# Editing a nanobody against a Vagococcus HicB antitoxin

The target is a HicB family antitoxin from a Vagococcus type II toxin-antitoxin system, possibly just one domain of it. The site combines an acidic, partly hydrophobic helical face with neighboring strands and loops.

Target sequence: MKKIYPAVFSEEEAGGYYIQFPDLEGNGTQGDTLEEGLDFASDYLGIVLSDLVEHNESLPKPSNIKDISVKDDEFVTLIEVDLSEYIQDNRLSRTNTNIPVWLKTRAEKQGINFSKLLTEALMNKLEV

Starting nanobody: QVQLVETGGGLVQAGGSLRLSCAASGNNLKHAIMGWYRQAPGKQRELVAAIKYDGTTNYADSVQGRFTISRDNAKNAVYLQMNSLTPEDTAVYFCNAKHPYFGLSRLKLEYWGQGTQVTVSS

Predicted structure:
């Protein structure tokens, strides 16, 4: 479950960065170096998004990076997180379903993974 | 969910030693500041020792030189070695974890254990 959101890095006068996500309400994080800032931003994103999932909330839609305005001391970058590392109950469960025989036969001949496809469809429907 | 569980408390004579352990469960504490707080009867909870993810430590003046905090990231644990104990160290000791982030009021960025009693008799 990889998620990508833009973050705004503001350079601090004493060095380091203040980091905020336009699509996440509240405060952000910081880092003393770019490497630390990127690492903290990814971890912060994972914590915030997993909290939304665990409270049965939709994830915010990521802004387009081109639509984010920045000041002279700021830049925007994309932050990636694997949300599966943050979800506490990510265990697999068996689900039985019925689909038309003609559809099942064609999907099997193409080597379609039903579990993967169903998971992706459910995530899209639930906006997660 | 993050859960913190303290062990190692008990009764000890003045001048003795104890080692407190805190096991953390749950994901995503790699950057947290880990620490120990204590609360004596009738007093406010106070910081005893803290350790950052990079190993940097901070101690209360009253325990400097007697207590040592350490961290084992592989075991997801934090420890407090308490030496030269006095009756003034008698308190409930709480494990704490705090993310170094500035979050929403509803987002849980700080976690507490249930506490373990330390009693130092004269």
């Amino acid at each position: 479950m990889k998620k990508i959101y833009p973050a705004v890095f503001s350079e601090e006068e004493a060095g380091g960065y203040y980091i905020q996500f336009p699509d996440l309400e509240g405060n952000g994080t910081q880092g003393d170096t770019l490497e630390e800032g990127l690492d903290f931003a990814s971890d912060y994103l994972g914590i915030v998004l997993s909290d939304l999932v665990e409270h049965n909330e939709s994830l915010p839609k990521p802004s387009n990076i081109k639509d984010i305005s920045v000041k002279d001391d700021e830049f925007v970058t994309l932050i990636e997180v694997d949300l599966s590392e943050y979800i506490q109950d990510n265990r697999l469960s068996r689900t039985n379903t019925n689909i038309p025989v003609w559809l099942k036969t064609r999907a099997e001949k193409q080597g379609i993974n039903f579990s993967k496809l169903l998971t992706e469809a459910l995530m899209n429907k639930l906006e997660v | 969910q993050v859960q913190l569980v303290e062990t190692g408390g008990g009764l000890v004579q003045a001048g003795g030693s104890l080692r407190l352990s805190c096991a953390a469960s749950g994901n995503n504490l790699k950057h947290a500041i880990m620490g120990w707080y204590r609360q004596a009867p009738g007093k406010q909870r106070e910081l005893v020792a803290a350790i950052k993810y990079d190993g940097t430590t901070n101690y209360a003046d009253s325990v400097q030189g007697r207590f040592t905090i350490s961290r084992d990231n592989a075991k997801n644990a934090v420890y407090l070695q308490m030496n030269s104990l006095t009756p003034e160290d008698t308190a409930v000791y709480f494990c704490n974890a705090k993310h170094p982030y500035f979050g929403l009021s509803r987002l849980k960025l700080e976690y507490w254990g249930q506490g373990t009693q330390v009693t130092v008799s004269s």

Numbering is sequential along each chain, with no antibody scheme. Every structure and outcome here was computed, and none was measured in a lab.

The starting binder made most of its contacts through CDR3, with help from His31 in CDR1 and Tyr53 in CDR2. Each variant was built on the best design so far, initially this one.

## Tyr101Pro

The Tyr101Pro variant looked like a far worse predicted binder than the starting design. In CDR3, Tyr101 had rested against the target's Thr29, Phe40, Asp43, Tyr44 and Ile47 and hydrogen bonded to Asp43. With proline, no reliable complex emerged. Losing the aromatic ring and constraining the backbone could both have contributed.

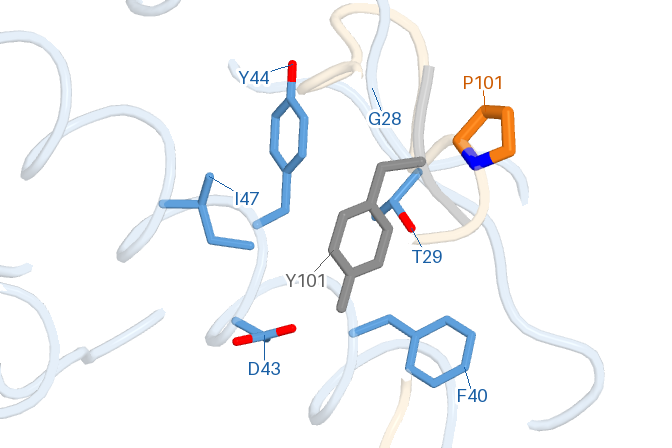
Tyr101Pro laid onto the earlier design's pose near target Phe40, Asp43 and Tyr44, with the old side chain gray, the new one orange and target residues blue. These views use one predicted model apiece and draw its polar contacts as dashes; the description keeps to bonds found in a majority of the models.

## Asn28Gly and Tyr101Phe

In the prediction, Asn28Gly with Tyr101Phe performed on par with the starting design, which stayed in place. Phe101 kept most of the tyrosine's neighbors but lost the target's Phe40 and the Asp43 hydrogen bond. In CDR1, Asn28 had touched target Tyr86, whereas glycine only grazed the surface. The ring seemed to matter more than its hydroxyl, although the paired edit blurred the comparison.

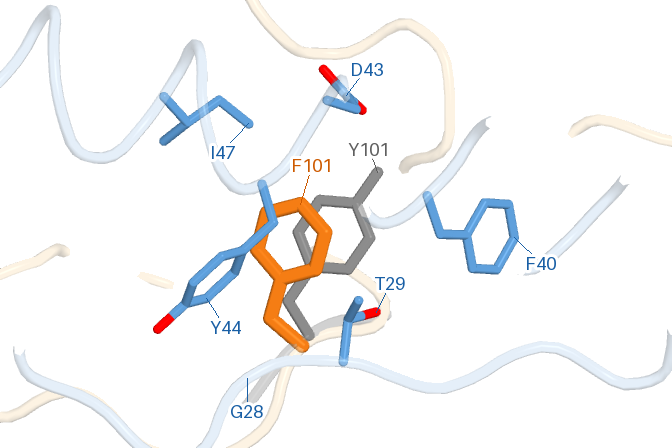
Tyr101Phe among target Thr29, Phe40, Asp43, Tyr44 and Ile47.

## Tyr101Arg

With Tyr101Arg, binding was predicted to be far poorer. The tyrosine's contacts gave way to a complex that could not be placed with confidence. Arginine might seem a natural partner for the target's Asp43, but a flexible, charged chain probably suited the surrounding hydrophobic groups poorly.

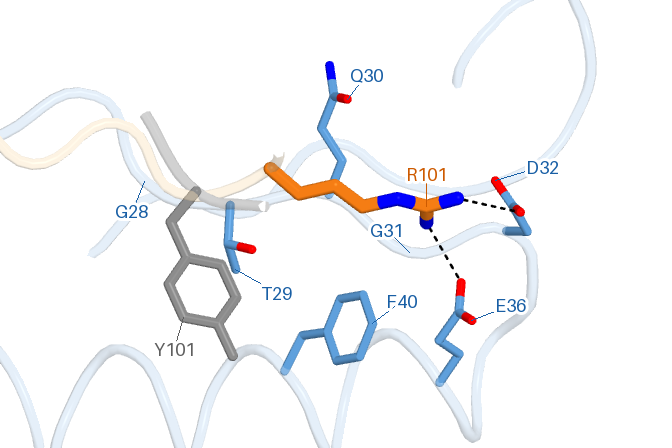
Tyr101Arg with target Thr29, Asp32, Glu36 and Phe40.

## His99Tyr and Lys108Gly

After His99Tyr and Lys108Gly, both in CDR3, the complex was expected to form more readily, and both edits were carried forward. Tyr99 leaned on the target's Ile47 as histidine had, while position 108 had no lasting contact either way. The backbones of binder Pro100 and Gly103 gained hydrogen bonds to target Gln30 and Tyr44, though some hydrophobic contacts lapsed. The loop may have settled better, but neither edit could be credited alone.

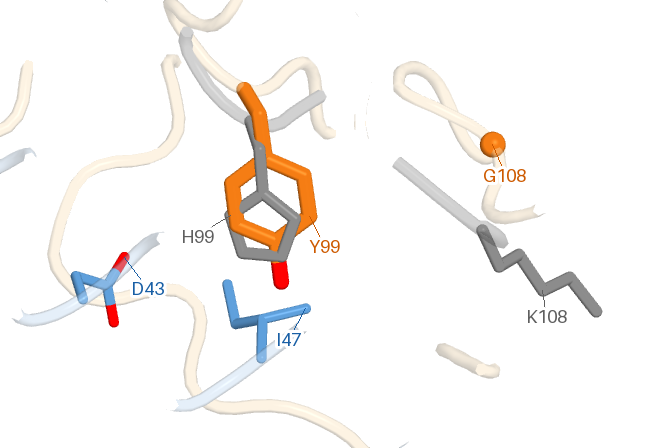
His99Tyr and Lys108Gly, with target Asp43 and Ile47.

## Leu107Ser

Leu107Ser lowered predicted affinity relative to the best design so far. This CDR3 leucine had lain against the target's Ile47 and Asp51, while serine only brushed Ile47. Backbone hydrogen bonds to target Asn27 and Gln30 also disappeared. A small polar side chain probably covered too little of the helix to steady the loop.

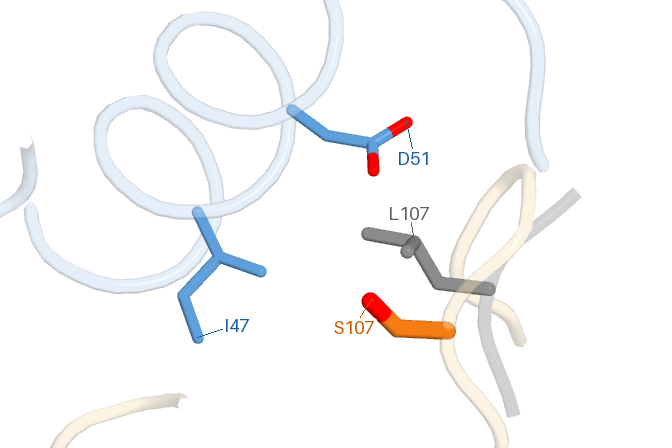
Leu107Ser beside target Ile47 and Asp51.

## Pro100Leu

Pro100Leu looked like a far worse binder in the modelling. The CDR3 proline had touched the target's Phe40 and made a backbone hydrogen bond to Gln30, and leucine left the binding position unresolved. Since leucine is also hydrophobic, proline's compact shape or backbone restraint was probably what counted.

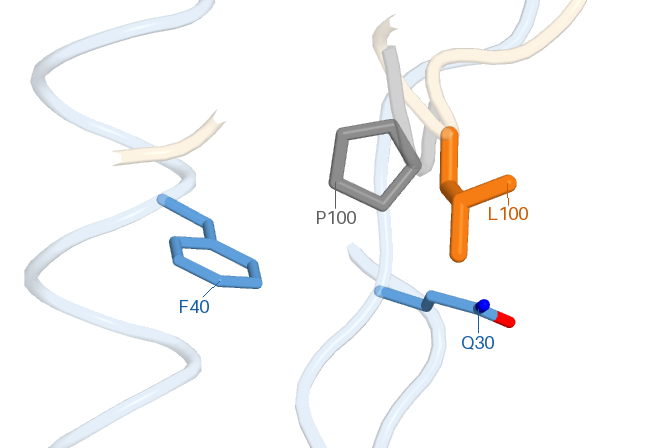
Pro100Leu near target Gln30 and Phe40.

## Tyr101Gln

The Tyr101Gln variant was predicted to perform far worse than the best design so far. No dependable arrangement replaced the tyrosine's contacts with the target's Thr29, Phe40, Asp43 and Tyr44. Glutamine can donate hydrogen bonds but has no broad, flat face, which again pointed to the ring.

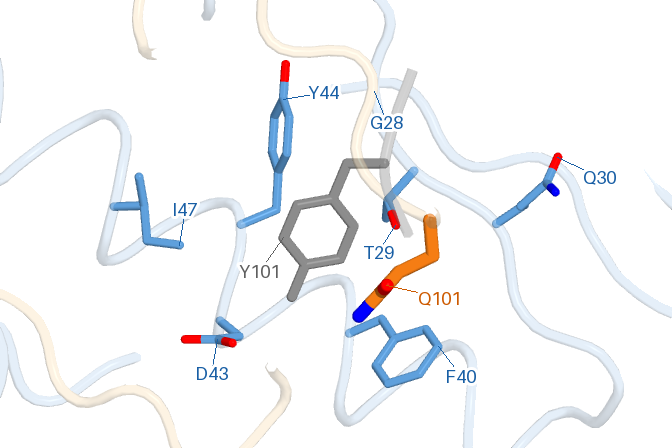
Tyr101Gln among target Thr29, Phe40, Asp43, Tyr44 and Ile47.

## Ala32Met

With Ala32Met, modelled binding was better, and the edit was kept. Neither side chain at this CDR1 position touched the target consistently. Elsewhere, binder Asn27 and Arg106 gained hydrogen bonds to target Gln88 and His55, while other contacts faded. Methionine may have supported the loops from within, but the contacts did not explain the gain.

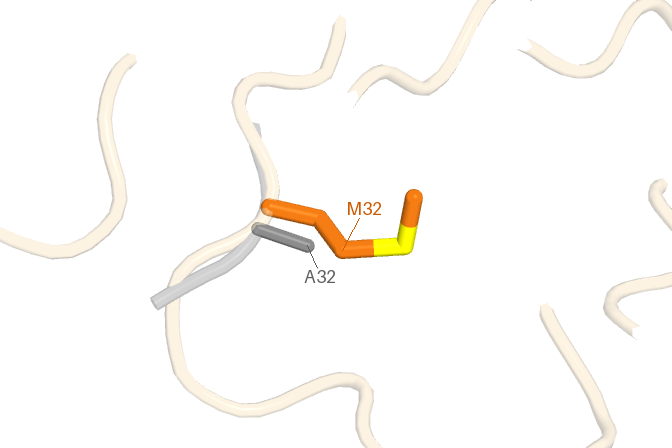
Ala32Met, with no target residue close enough to be drawn.

## Asn27Thr and Leu104Phe

With Asn27Thr and Leu104Phe, the complex was expected to form far less readily. In the binder's CDR1, Thr27 lost the asparagine's hydrogen bond to target Gln88. In CDR3, Phe104 touched target Tyr44 and Val48 where leucine had touched Tyr44 and Ile47, and binder Gly103 lost its backbone bond to Tyr44. The bulkier ring may have displaced the loop, though either edit could have been responsible.

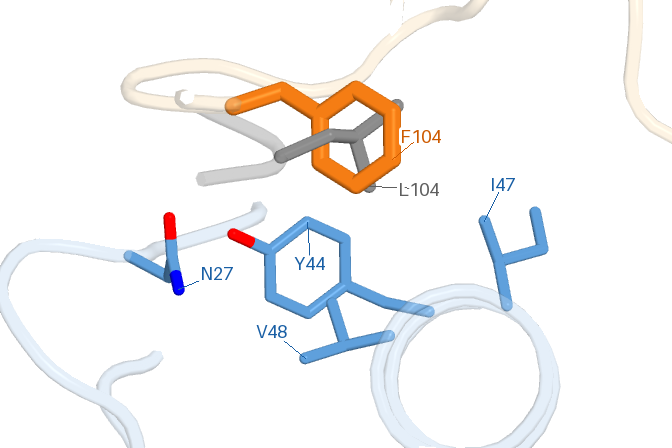
Leu104Phe near target Asn27, Tyr44, Ile47 and Val48.

## Asp54Thr

Asp54Thr improved predicted affinity and joined the best design so far. The CDR2 aspartate had made no persistent contact, and threonine only skimmed the target's Glu36. However, nearby binder Lys52 gained salt bridges to target Asp32 and Glu36. Removing a negative charge plausibly let CDR2 approach this acidic patch. Binder Asn28 also gained a hydrogen bond to target Asp43, while those to Gln88 and Gln30 were lost.

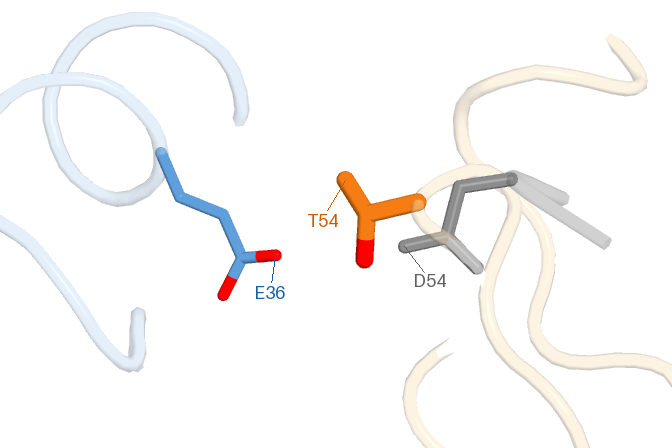
Asp54Thr beside target Glu36.

## Arg106Pro

Arg106Pro looked like a far worse predicted binder than the best design so far. The CDR3 arginine had formed salt bridges with the target's Glu25 and Asp51, whereas proline stayed off the surface. Binder Lys52 also lost target Glu36. Removing the positive charge was a likely cause, although proline may have distorted the loop too.

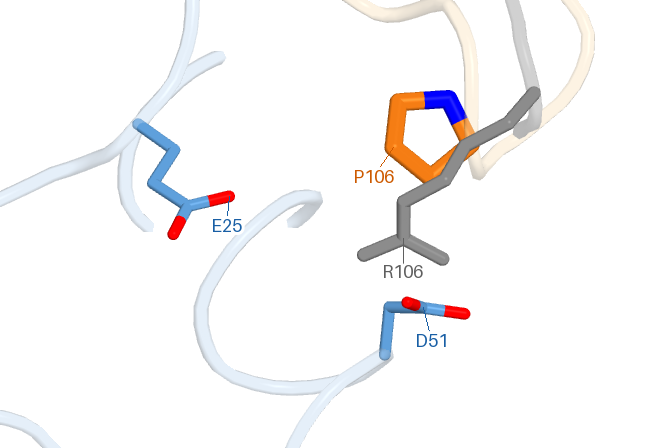
Arg106Pro with target Glu25 and Asp51.

## Tyr101His and Leu104Ser

Together, Tyr101His and Leu104Ser performed far worse in the prediction. His101 kept most of the tyrosine's contacts and hydrogen bonded to the target's Thr29 and Asp43, but no longer reached Ile47. Ser104 gave up the leucine's contacts with target Glu25, Gly26, Tyr44 and Val48. Both edits reduced hydrophobic surface, a plausible cause, but their shares could not be separated.

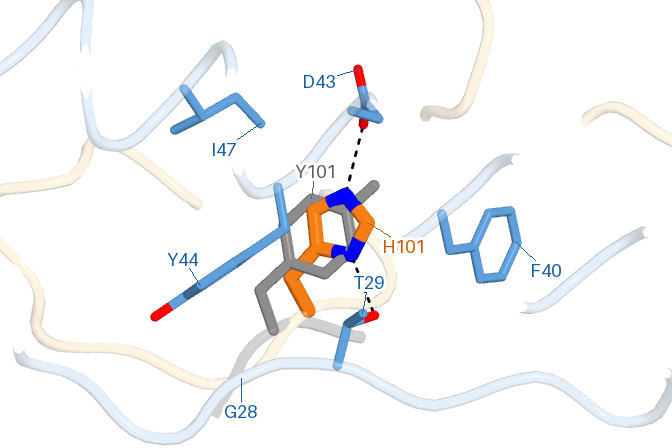
Tyr101His among target Thr29, Phe40, Asp43, Tyr44 and Ile47.

## Tyr99Ala

With Tyr99Ala, binding was expected to be far poorer. Alanine lost the tyrosine's contact with the target's Ile47, and binder Leu104 slipped off target Glu25. Histidine and tyrosine had both reached Ile47, so a ring here probably covered that residue and may also have braced CDR3.

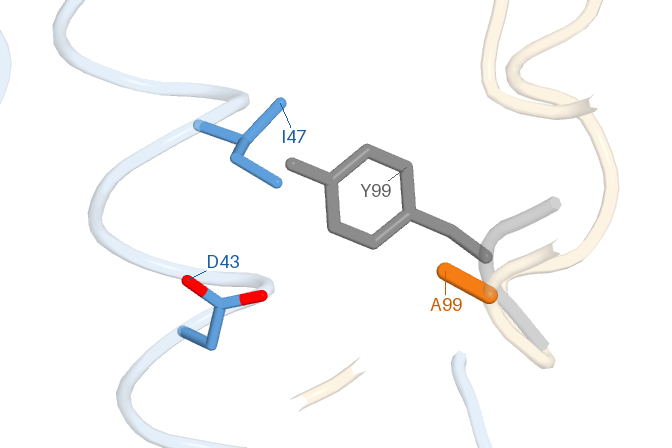
Tyr99Ala near target Asp43 and Ile47.

## Tyr101Trp and Phe102Thr

After Tyr101Trp and Phe102Thr, the complex was predicted to form far less readily. Tyr101 had sat against the target's helix, and its CDR3 neighbor Phe102 against target Tyr18 and Asn27 through Gln30. The variant had no trustworthy docked structure. Tryptophan may have been too large, threonine too small, or both.

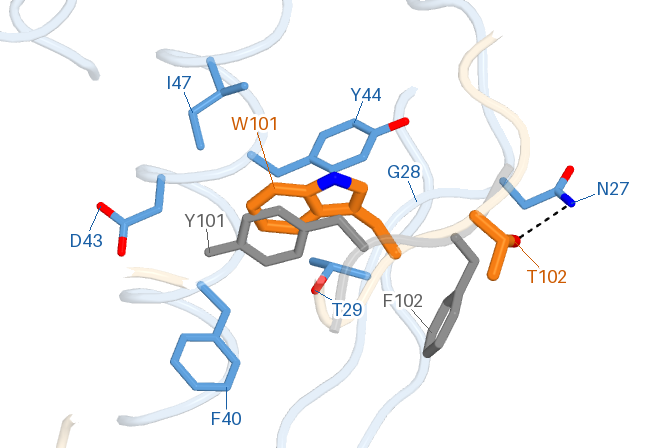
Tyr101Trp and Phe102Thr with target Asn27, Thr29, Phe40 and Tyr44.

## Leu104Arg

Leu104Arg sharply reduced computed affinity. Arginine made a salt bridge to the target's Glu25 but gave up the leucine's contacts with Gly26, Tyr44 and Val48. Binder Arg106 lost its own bridge to Glu25 and paired with target Glu57. The new charge apparently took over an existing partner at the cost of a good hydrophobic fit.

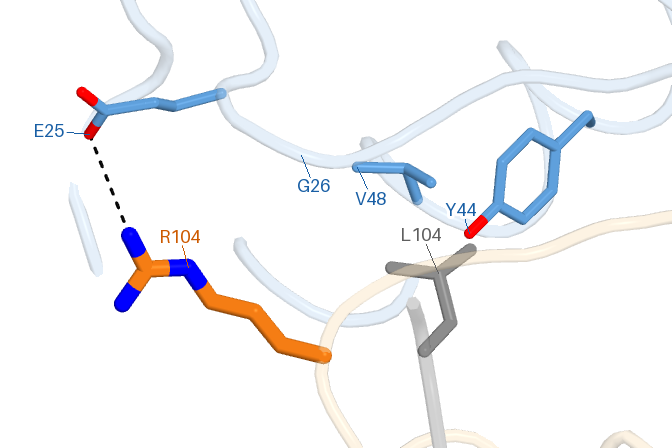
Leu104Arg among target Glu25, Gly26, Tyr44 and Val48.

## Phe102His

Phe102His looked like a far worse binder in the prediction. Phenylalanine had covered the target's Tyr18 and Asn27 through Gln30, with backbone hydrogen bonds to Asn27 and Gly28. Histidine kept only the Gly28 bond. Its smaller, more polar ring probably seated poorly, loosening the backbone pairing as well.

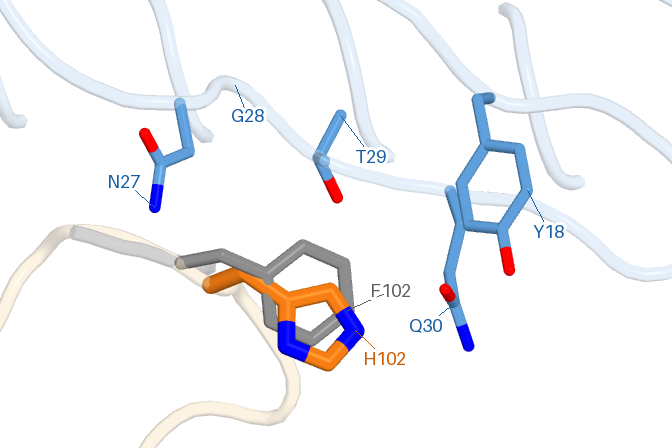
Phe102His beside target Tyr18, Asn27, Gly28, Thr29 and Gln30.

## What this target wants from a binder

The best design overall carried Ala32Met, Asp54Thr, His99Tyr and Lys108Gly. It was predicted to bind far better than the starting nanobody, with a confidently modelled interface.

Final sequence: QVQLVETGGGLVQAGGSLRLSCAASGNNLKHMIMGWYRQAPGKQRELVAAIKYTGTTNYADSVQGRFTISRDNAKNAVYLQMNSLTPEDTAVYFCNAKYPYFGLSRLGLEYWGQGTQVTVSS

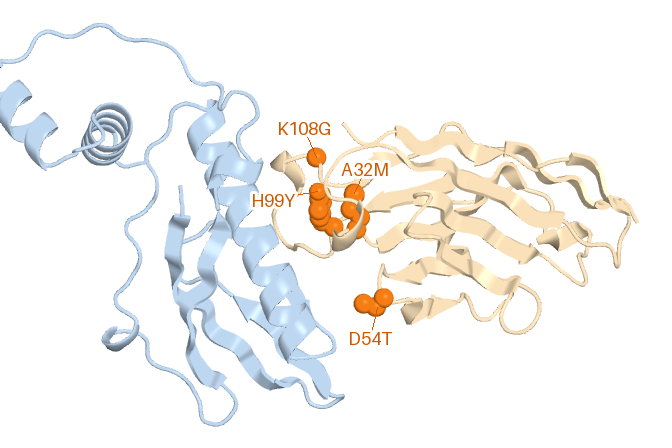
The final complex, with the target pale blue, the binder pale orange and side chains that differ from the start as orange spheres.

The predictions favored a largely hydrophobic CDR3, with proline at 100, tyrosine or probably phenylalanine at 101 against the target's helix, and phenylalanine at 102 along the target's Asn27 to Gln30. Around this core, they favored a ring at 99 over target Ile47 and leucines at 104 and 107. Met32 helped for unclear reasons, and Gly108 was only tested alongside Tyr99.

At the edges, the preferred design met acidic target residues with complementary groups: Arg106 for Glu25 and Asp51, Lys52 for Asp32 and Glu36, and His31 and Asn28 for Asp39 and Asp43. Neutral threonine was favored over aspartate at 54.

The predictions argued against shrinking the binder's hydrophobic contact residues, replacing Pro100, or putting proline at 101 or 106. Even on this acidic target, they disfavored arginine at 101 and 104, where hydrophobic fit seemed to matter more than charge.